The binder covers a patch on the FeoC domain-containing HTH-type transcriptional regulator from Alteromonadales: the start of the first helix, a nearby loop, and the largely nonpolar face of the helix after that loop.

Target sequence: MILKALSDYIQTQQRVEEKDLLKHFRLKQSGLAPMIEILIAHGHIQKTINNRGENLPAQVFYSWKEVKVIPMTAVI

The starting design is a 70-residue minibinder: SSGGDEYDRIEIDDPEIDALKKEVKKLKREIKAAGKKVSPKDIEAIDKIASKWVKVIHRLDKVVAAKAGG

A model of the two together, with the target as the first chain:
């Protein structure tokens, strides 16, 4: 089950760069994006962008959260 | 031409590749539609669709490599 495998991999790694996810699962960005968006909405995964300056491309990271992050509308 | 979908951009004129590209696009739409219902029960159903989608993506990549490599 690909969503569970993706979630378990990020949980095991705790923090993983997007390029490493693409390589591990043999996907292009457009094959990862719809799935990772669902996992972020589910609440255990957070996306972070690391800007490295003008001459370097930004890095995209996904991190596991032991405490589920609930969207603000769901807290009410 | 569809703004950032790498699988749709494959430019090999082949009936098998065309069929696989269509199936990848169809399943992507199903995942996006199902993802709007983010509940615990729906995640298992979405996972089944997503698992099929990734299998079709990997088959497309394999067929593309075979036809490009001879």
């Amino acid at each position: 089950m690909i969503l569970k495998a993706l979630s378990d991999y990020i949980q095991t790694q705790q923090r993983v760069e997007e390029k490493d996810l693409l390589k591990h699962f043999r996907l292009k960005q457009s094959g990862l994006a719809p799935m990772i968006e669902i996992l972020i909405a589910h609440g255990h995964i957070q996306k972070t962008i690391n800007n490295r300056g003008e001459n370097l491309p930004a890095q995209v990271f996904y991190s596991w959260k032991e405490v589920k992050v609930i969207p603000m509308t769901a807290v009410i | 031409s569809s703004g950032g979908d790498e699988y749709d951009r494959i430019e090999i004129d082949d009936p098998e590749i065309d069929a696989l590209k269509k199936e990848v696009k169809k399943l992507k739409r199903e995942i996006k539609a199902a993802g709007k219902k983010v509940s615990p029960k729906d995640i298992e159903a979405i996972d089944k669709i997503a698992s099929k989608w990734v299998k079709v993506i990997h088959r497309l990549d394999k067929v593309v490599a075979a036809k490009a490599g001879g």

Every structure and outcome here is computed, and none has been confirmed by experiment.

What does I31L do in the binder's first helix? It ranks lower than the starting design. Isoleucine only grazes target P34 and I38, while leucine rests against both. However, binder E6 and Y7 lose backbone hydrogen bonds with target S30 and K28, so the closer fit may come at the expense of the binder's N-terminal loop.

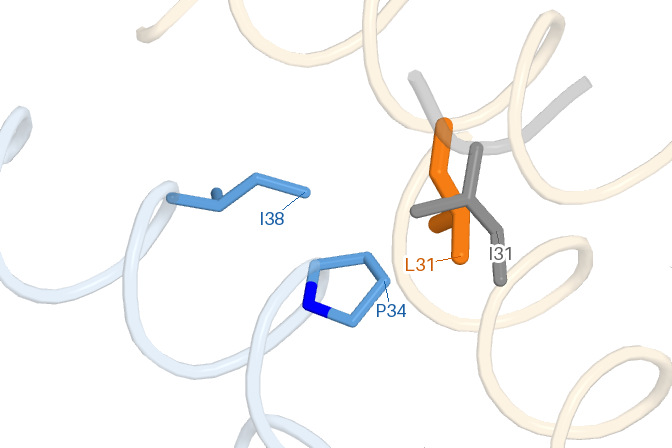
I31L beside target P34 and I38, with the old side chain gray, the new one orange and target residues blue. Here and below, any dashes link polar atoms that lie close in one sampled model; the text counts only contacts that most of the models share.

How does D47W fare in the second helix? Predicted affinity falls steeply. The aspartate hydrogen-bonds to the backbone of target I2, L3 and K4, where a helix begins and exposed amide groups suit a negative charge. Tryptophan cannot cap a helix this way, though the variant yields no reliable pose to inspect.

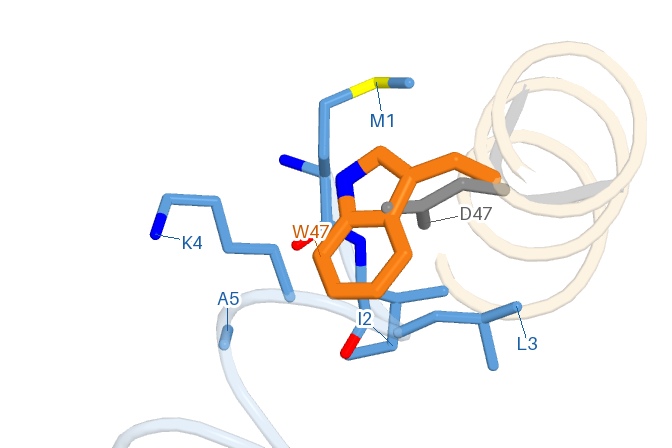
D47W laid onto the earlier design's pose, near target M1 through A5.

What comes of E6Q+S51I? The pair ranks far worse, and its placement on the target is uncertain. In the running best, binder E6 hydrogen-bonds to target S30, and binder S51 to the backbone of target I2. Isoleucine lacks serine's hydroxyl and glutamine lacks glutamate's charge, so either could contribute.

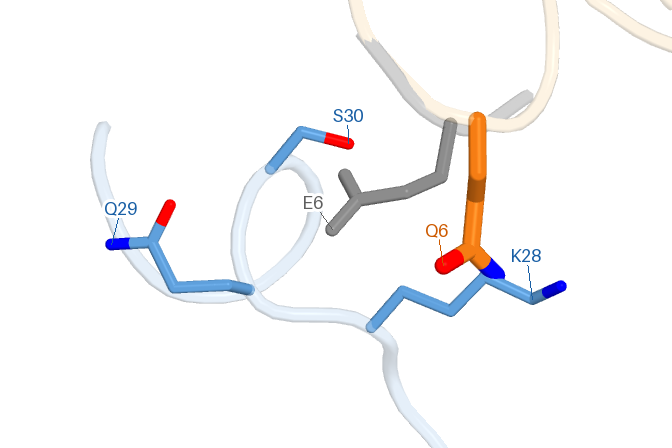
E6Q laid onto the earlier design's pose, near target K28, Q29 and S30.

What about S51M+I57M, both in the second helix? This ranks much lower. Binder M51 still touches target I2 but gives up the hydrogen bond, while binder M57 meets target G31 instead of L27. The binder's loop also loses hydrogen bonds, and the trial cannot divide the cost between the substitutions.

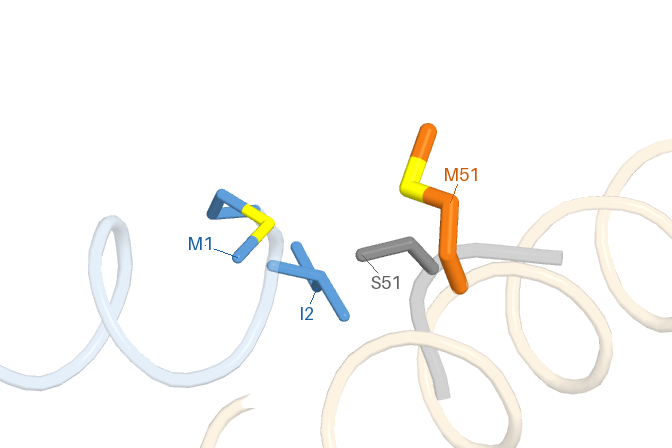
S51M beside target M1 and I2.

How does D47N compare with the running best? It ranks worse. Asparagine keeps the hydrogen bond to the backbone of target L3 but loses those to I2 and K4. Since the side chains are similar in size, the charged carboxylate appears to matter.

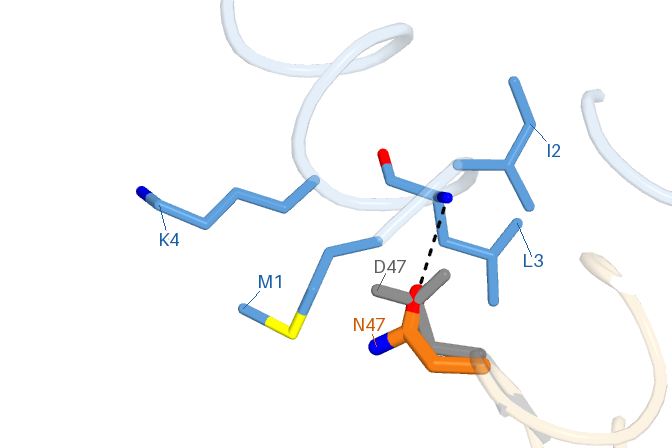
D47N beside target M1, I2, L3 and K4.

What follows from I17V+E44D? The design ranks higher and becomes the running best, so both substitutions are carried forward. Binder position 17 has no lasting target contact before or after, and shortening E44 removes only a faint touch on target M1. The contacts do not explain the gain.

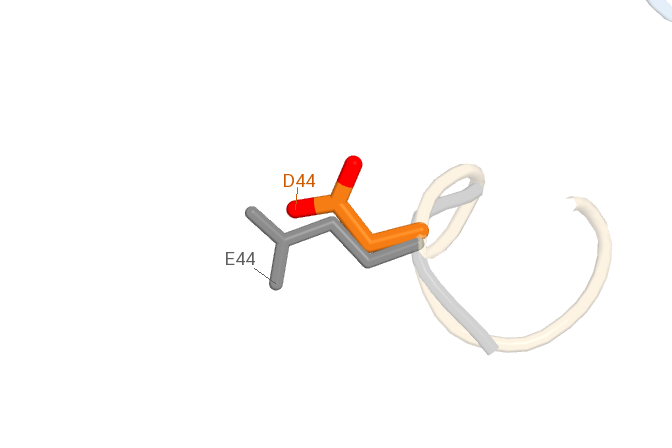
E44D, with no target residue close enough to be drawn.

What happens with K28R+I31L in the binder's first helix? Predicted affinity falls. Arginine loses the lysine's contact with target P34, and leucine settles against that proline instead. I31L alone also ranks lower on the starting design, making it a plausible contributor here.

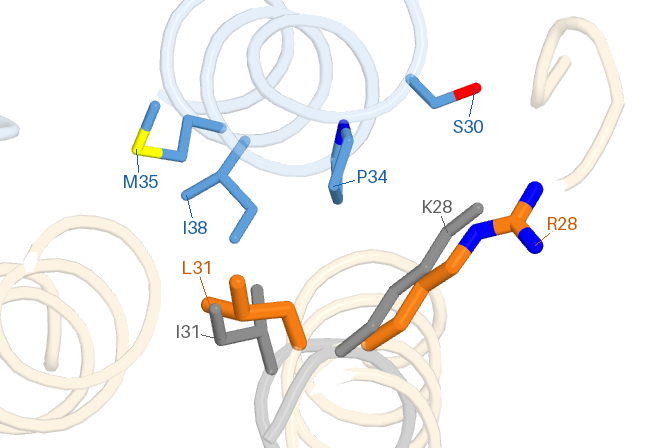
K28R+I31L near target S30, P34, M35 and I38.

What is the effect of I31E? It is predicted to be very harmful. Glutamate lies against target I38, and binder K28 loses its contact with target P34. A charge beside this nonpolar surface probably sheds water without finding a partner in return.

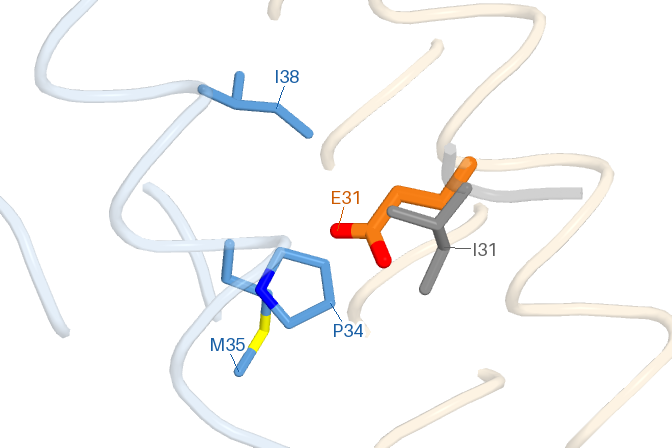
I31E near target P34, M35 and I38.

Where does W53L, in the second helix, leave the design? It ranks about level and is not kept. Tryptophan covers target G31, P34 and M35, whereas leucine only brushes G31. New contacts may compensate: binder K28 hydrogen-bonds to the backbone of target S30, and binder I31 closes on target P34.

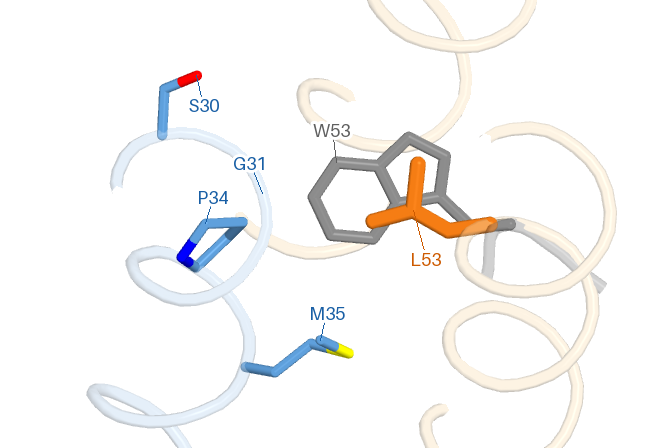
W53L near target S30, G31, P34 and M35.

And K48S+W53M? The pair is predicted to be harmless but no help, so the running best stands. Serine drops the lysine's contact with target M1, and methionine retains only target M35 among the tryptophan's partners. Binder D5 and K28 gain hydrogen bonds to target S30, perhaps offsetting those losses.

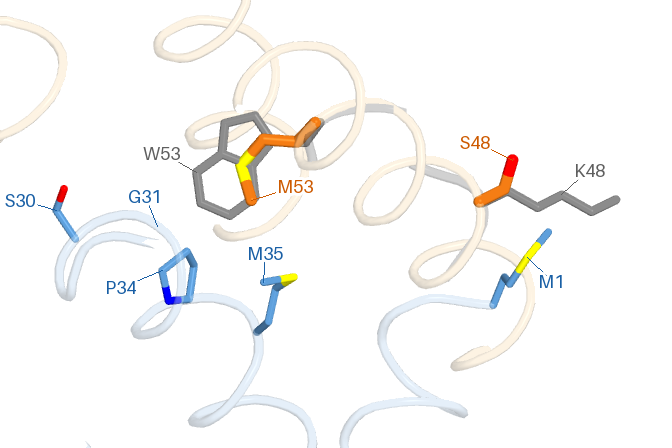
K48S+W53M with target M1, S30, G31, P34 and M35.

How does the design respond to G4Q+D47V? It ranks far lower. Binder position 4, in the loop, loses just a passing touch on target S30. Valine meets target M1 but cannot hydrogen-bond to the start of the helix, which seems the likelier cause given the other substitutions of D47.

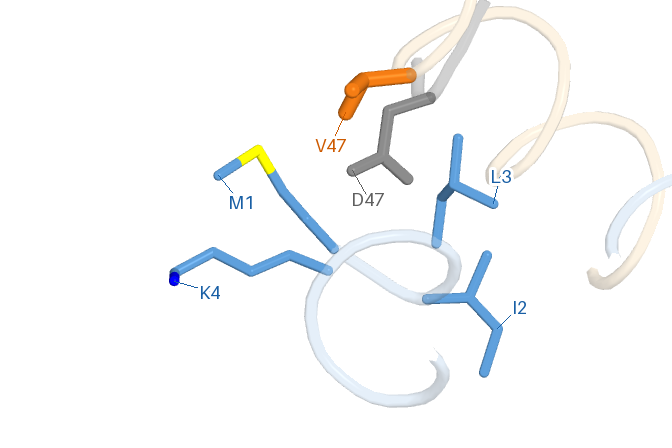
D47V beside target M1, I2, L3 and K4.

What does E6D+Y7F do in the binder's loop? Predicted affinity drops sharply. The shorter aspartate retains only a side-chain hydrogen bond to target S30. Phenylalanine, lacking tyrosine's hydroxyl, loses the bond to the backbone of target K28 and most of its packing. The loop appears to loosen, though neither substitution is tested alone.

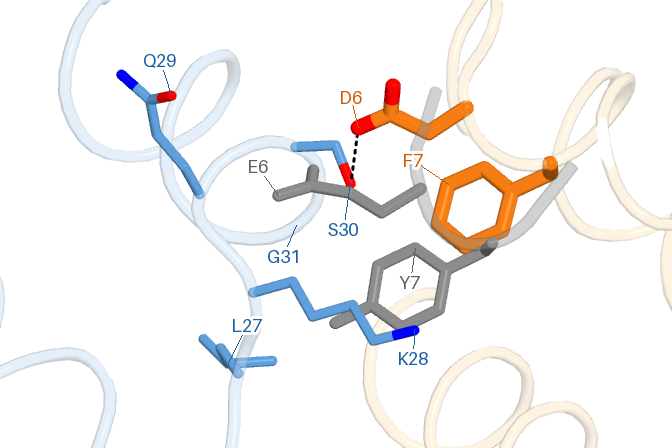
E6D+Y7F along target L27 through G31.

What is the result of D47I? It ranks much worse. Isoleucine only skims target M1 and L3, and the capping hydrogen bonds vanish, along with several from the binder's loop. Nonpolar bulk seems unable to replace the cap, even among nonpolar neighbours.

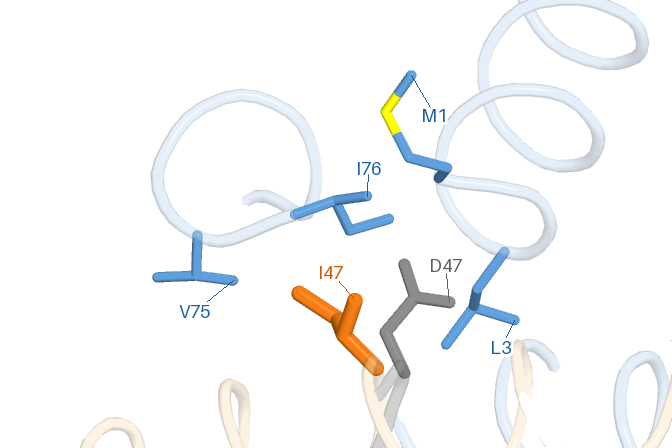
D47I with the old binder laid onto the new pose, near target M1, L3, V75 and I76.

How does W53Y fare? Predicted affinity rises, and Y53 joins the running best. Tyrosine preserves the contacts with target G31, P34 and M35 and adds a hydrogen bond to the G31 backbone. Binder D5, E6 and K28 also gain hydrogen bonds to target Q29 or S30. A ring with a polar tip may suit this spot, where glycine leaves backbone accessible beside nonpolar side chains.

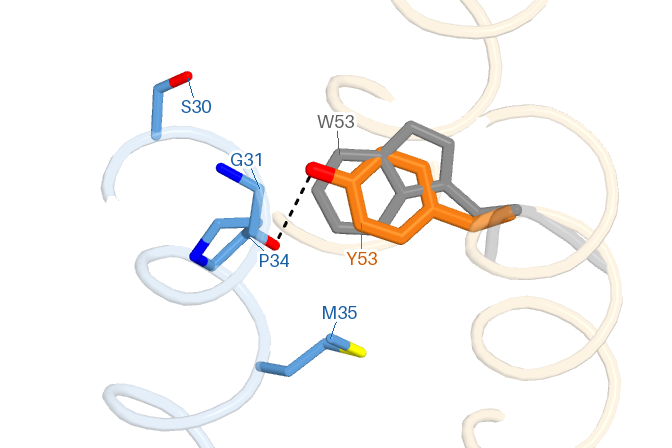
W53Y near target S30, G31, P34 and M35.

What comes of E6A? The ranking hardly moves, and glutamate stays. Alanine loses several hydrogen bonds but still touches target K28 and bonds to target S30 through its own backbone. The glutamate side chain therefore looks dispensable, at least in this design.

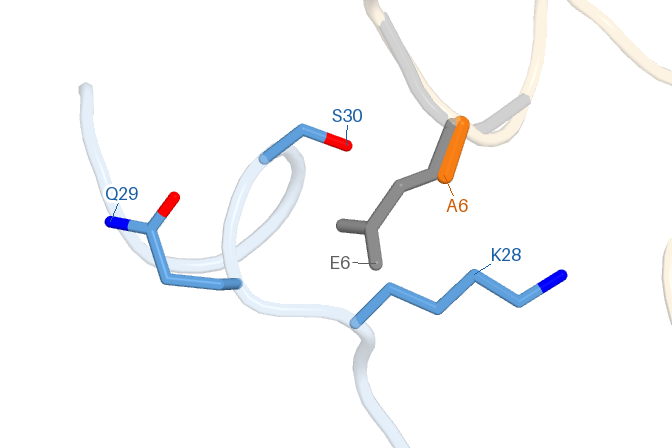
E6A beside target K28, Q29 and S30.

What does the binder's K28R do by itself? It is predicted to be harmless, without a gain worth carrying forward. Arginine maintains the hydrogen bond to the backbone of target S30 while losing contact with target P34, suggesting that this contact adds little.

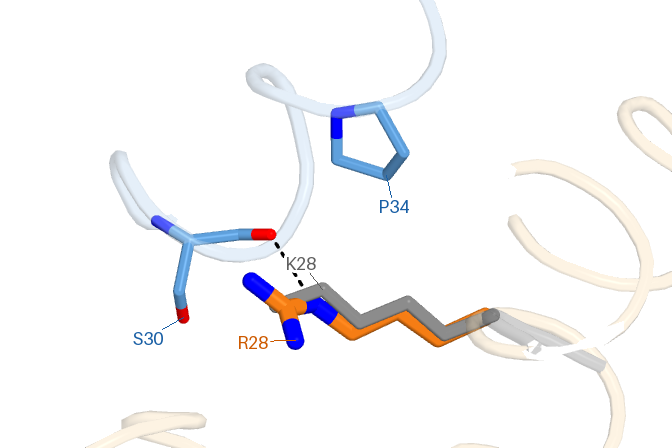
Binder K28R near target S30 and P34.

What does I31E do now that the binder carries Y53? It ranks lower. Glutamate touches target P34 just as isoleucine does, while binder D5 loses its hydrogen bond to target S30 and binder Y53 gains one. As before, a charge probably fits poorly against this nonpolar face.

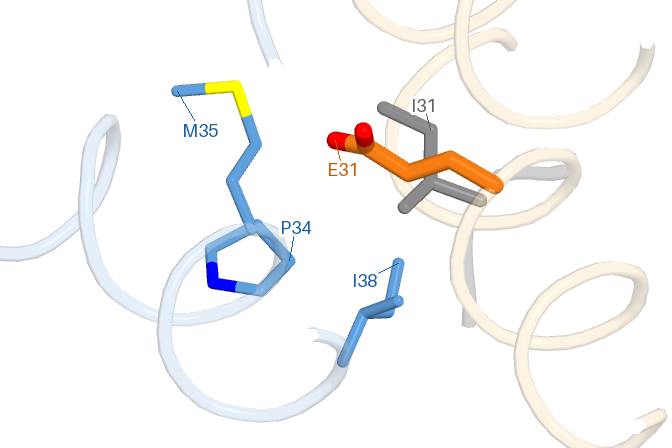
I31E beside target P34, M35 and I38.

What happens with V38Y+Y53A? The pair ranks worse. Binder position 38, in a loop, makes no stable target contact with either side chain. Alanine at 53 loses the hydrogen bond to target G31 and nearly all the ring's packing, making it the likelier cause, though the trial does not isolate it.

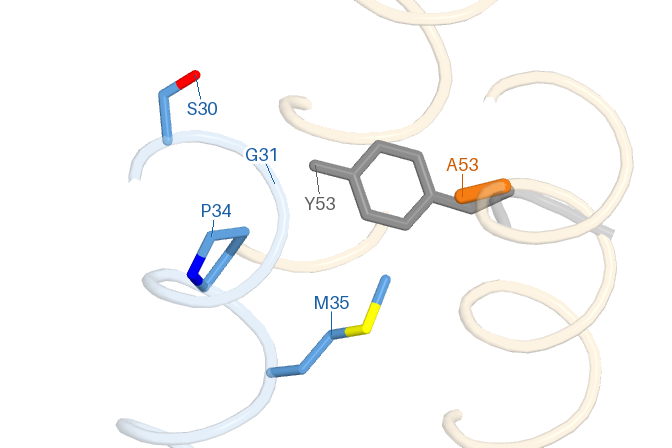
Y53A near target S30, G31, P34 and M35.

The best design overall carries I17V+E44D+W53Y, ranks higher than the start and has a confidently predicted interface: SSGGDEYDRIEIDDPEVDALKKEVKKLKREIKAAGKKVSPKDIDAIDKIASKYVKVIHRLDKVVAAKAGG

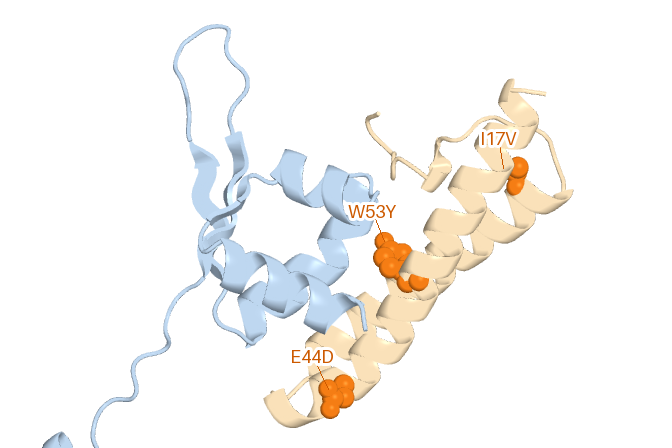
The final complex, with the target pale blue, the binder pale orange and side chains that differ from the start as orange spheres.

What, then, does this target want from a binder? Above all, the predictions favor aspartate at binder position 47, capping the backbone of target I2, L3 and K4. At 53 they favor tyrosine, which covers target G31, P34 and M35 and adds a hydrogen bond, although tryptophan, leucine and methionine are tolerated. Binder I46, A50, V54 and I57 supply nonpolar contact with target I2, L3, L27 and M35, but none is varied alone.

The predictions also favor keeping binder Y7 and S51, hydroxyl-bearing residues that bond to target backbone, though that evidence comes from paired substitutions. Binder position 6 accepts alanine, and 28 accepts arginine. The substitutions to avoid are those that put a neutral or nonpolar side chain at 47, or replace isoleucine 31 with leucine or, especially, glutamate.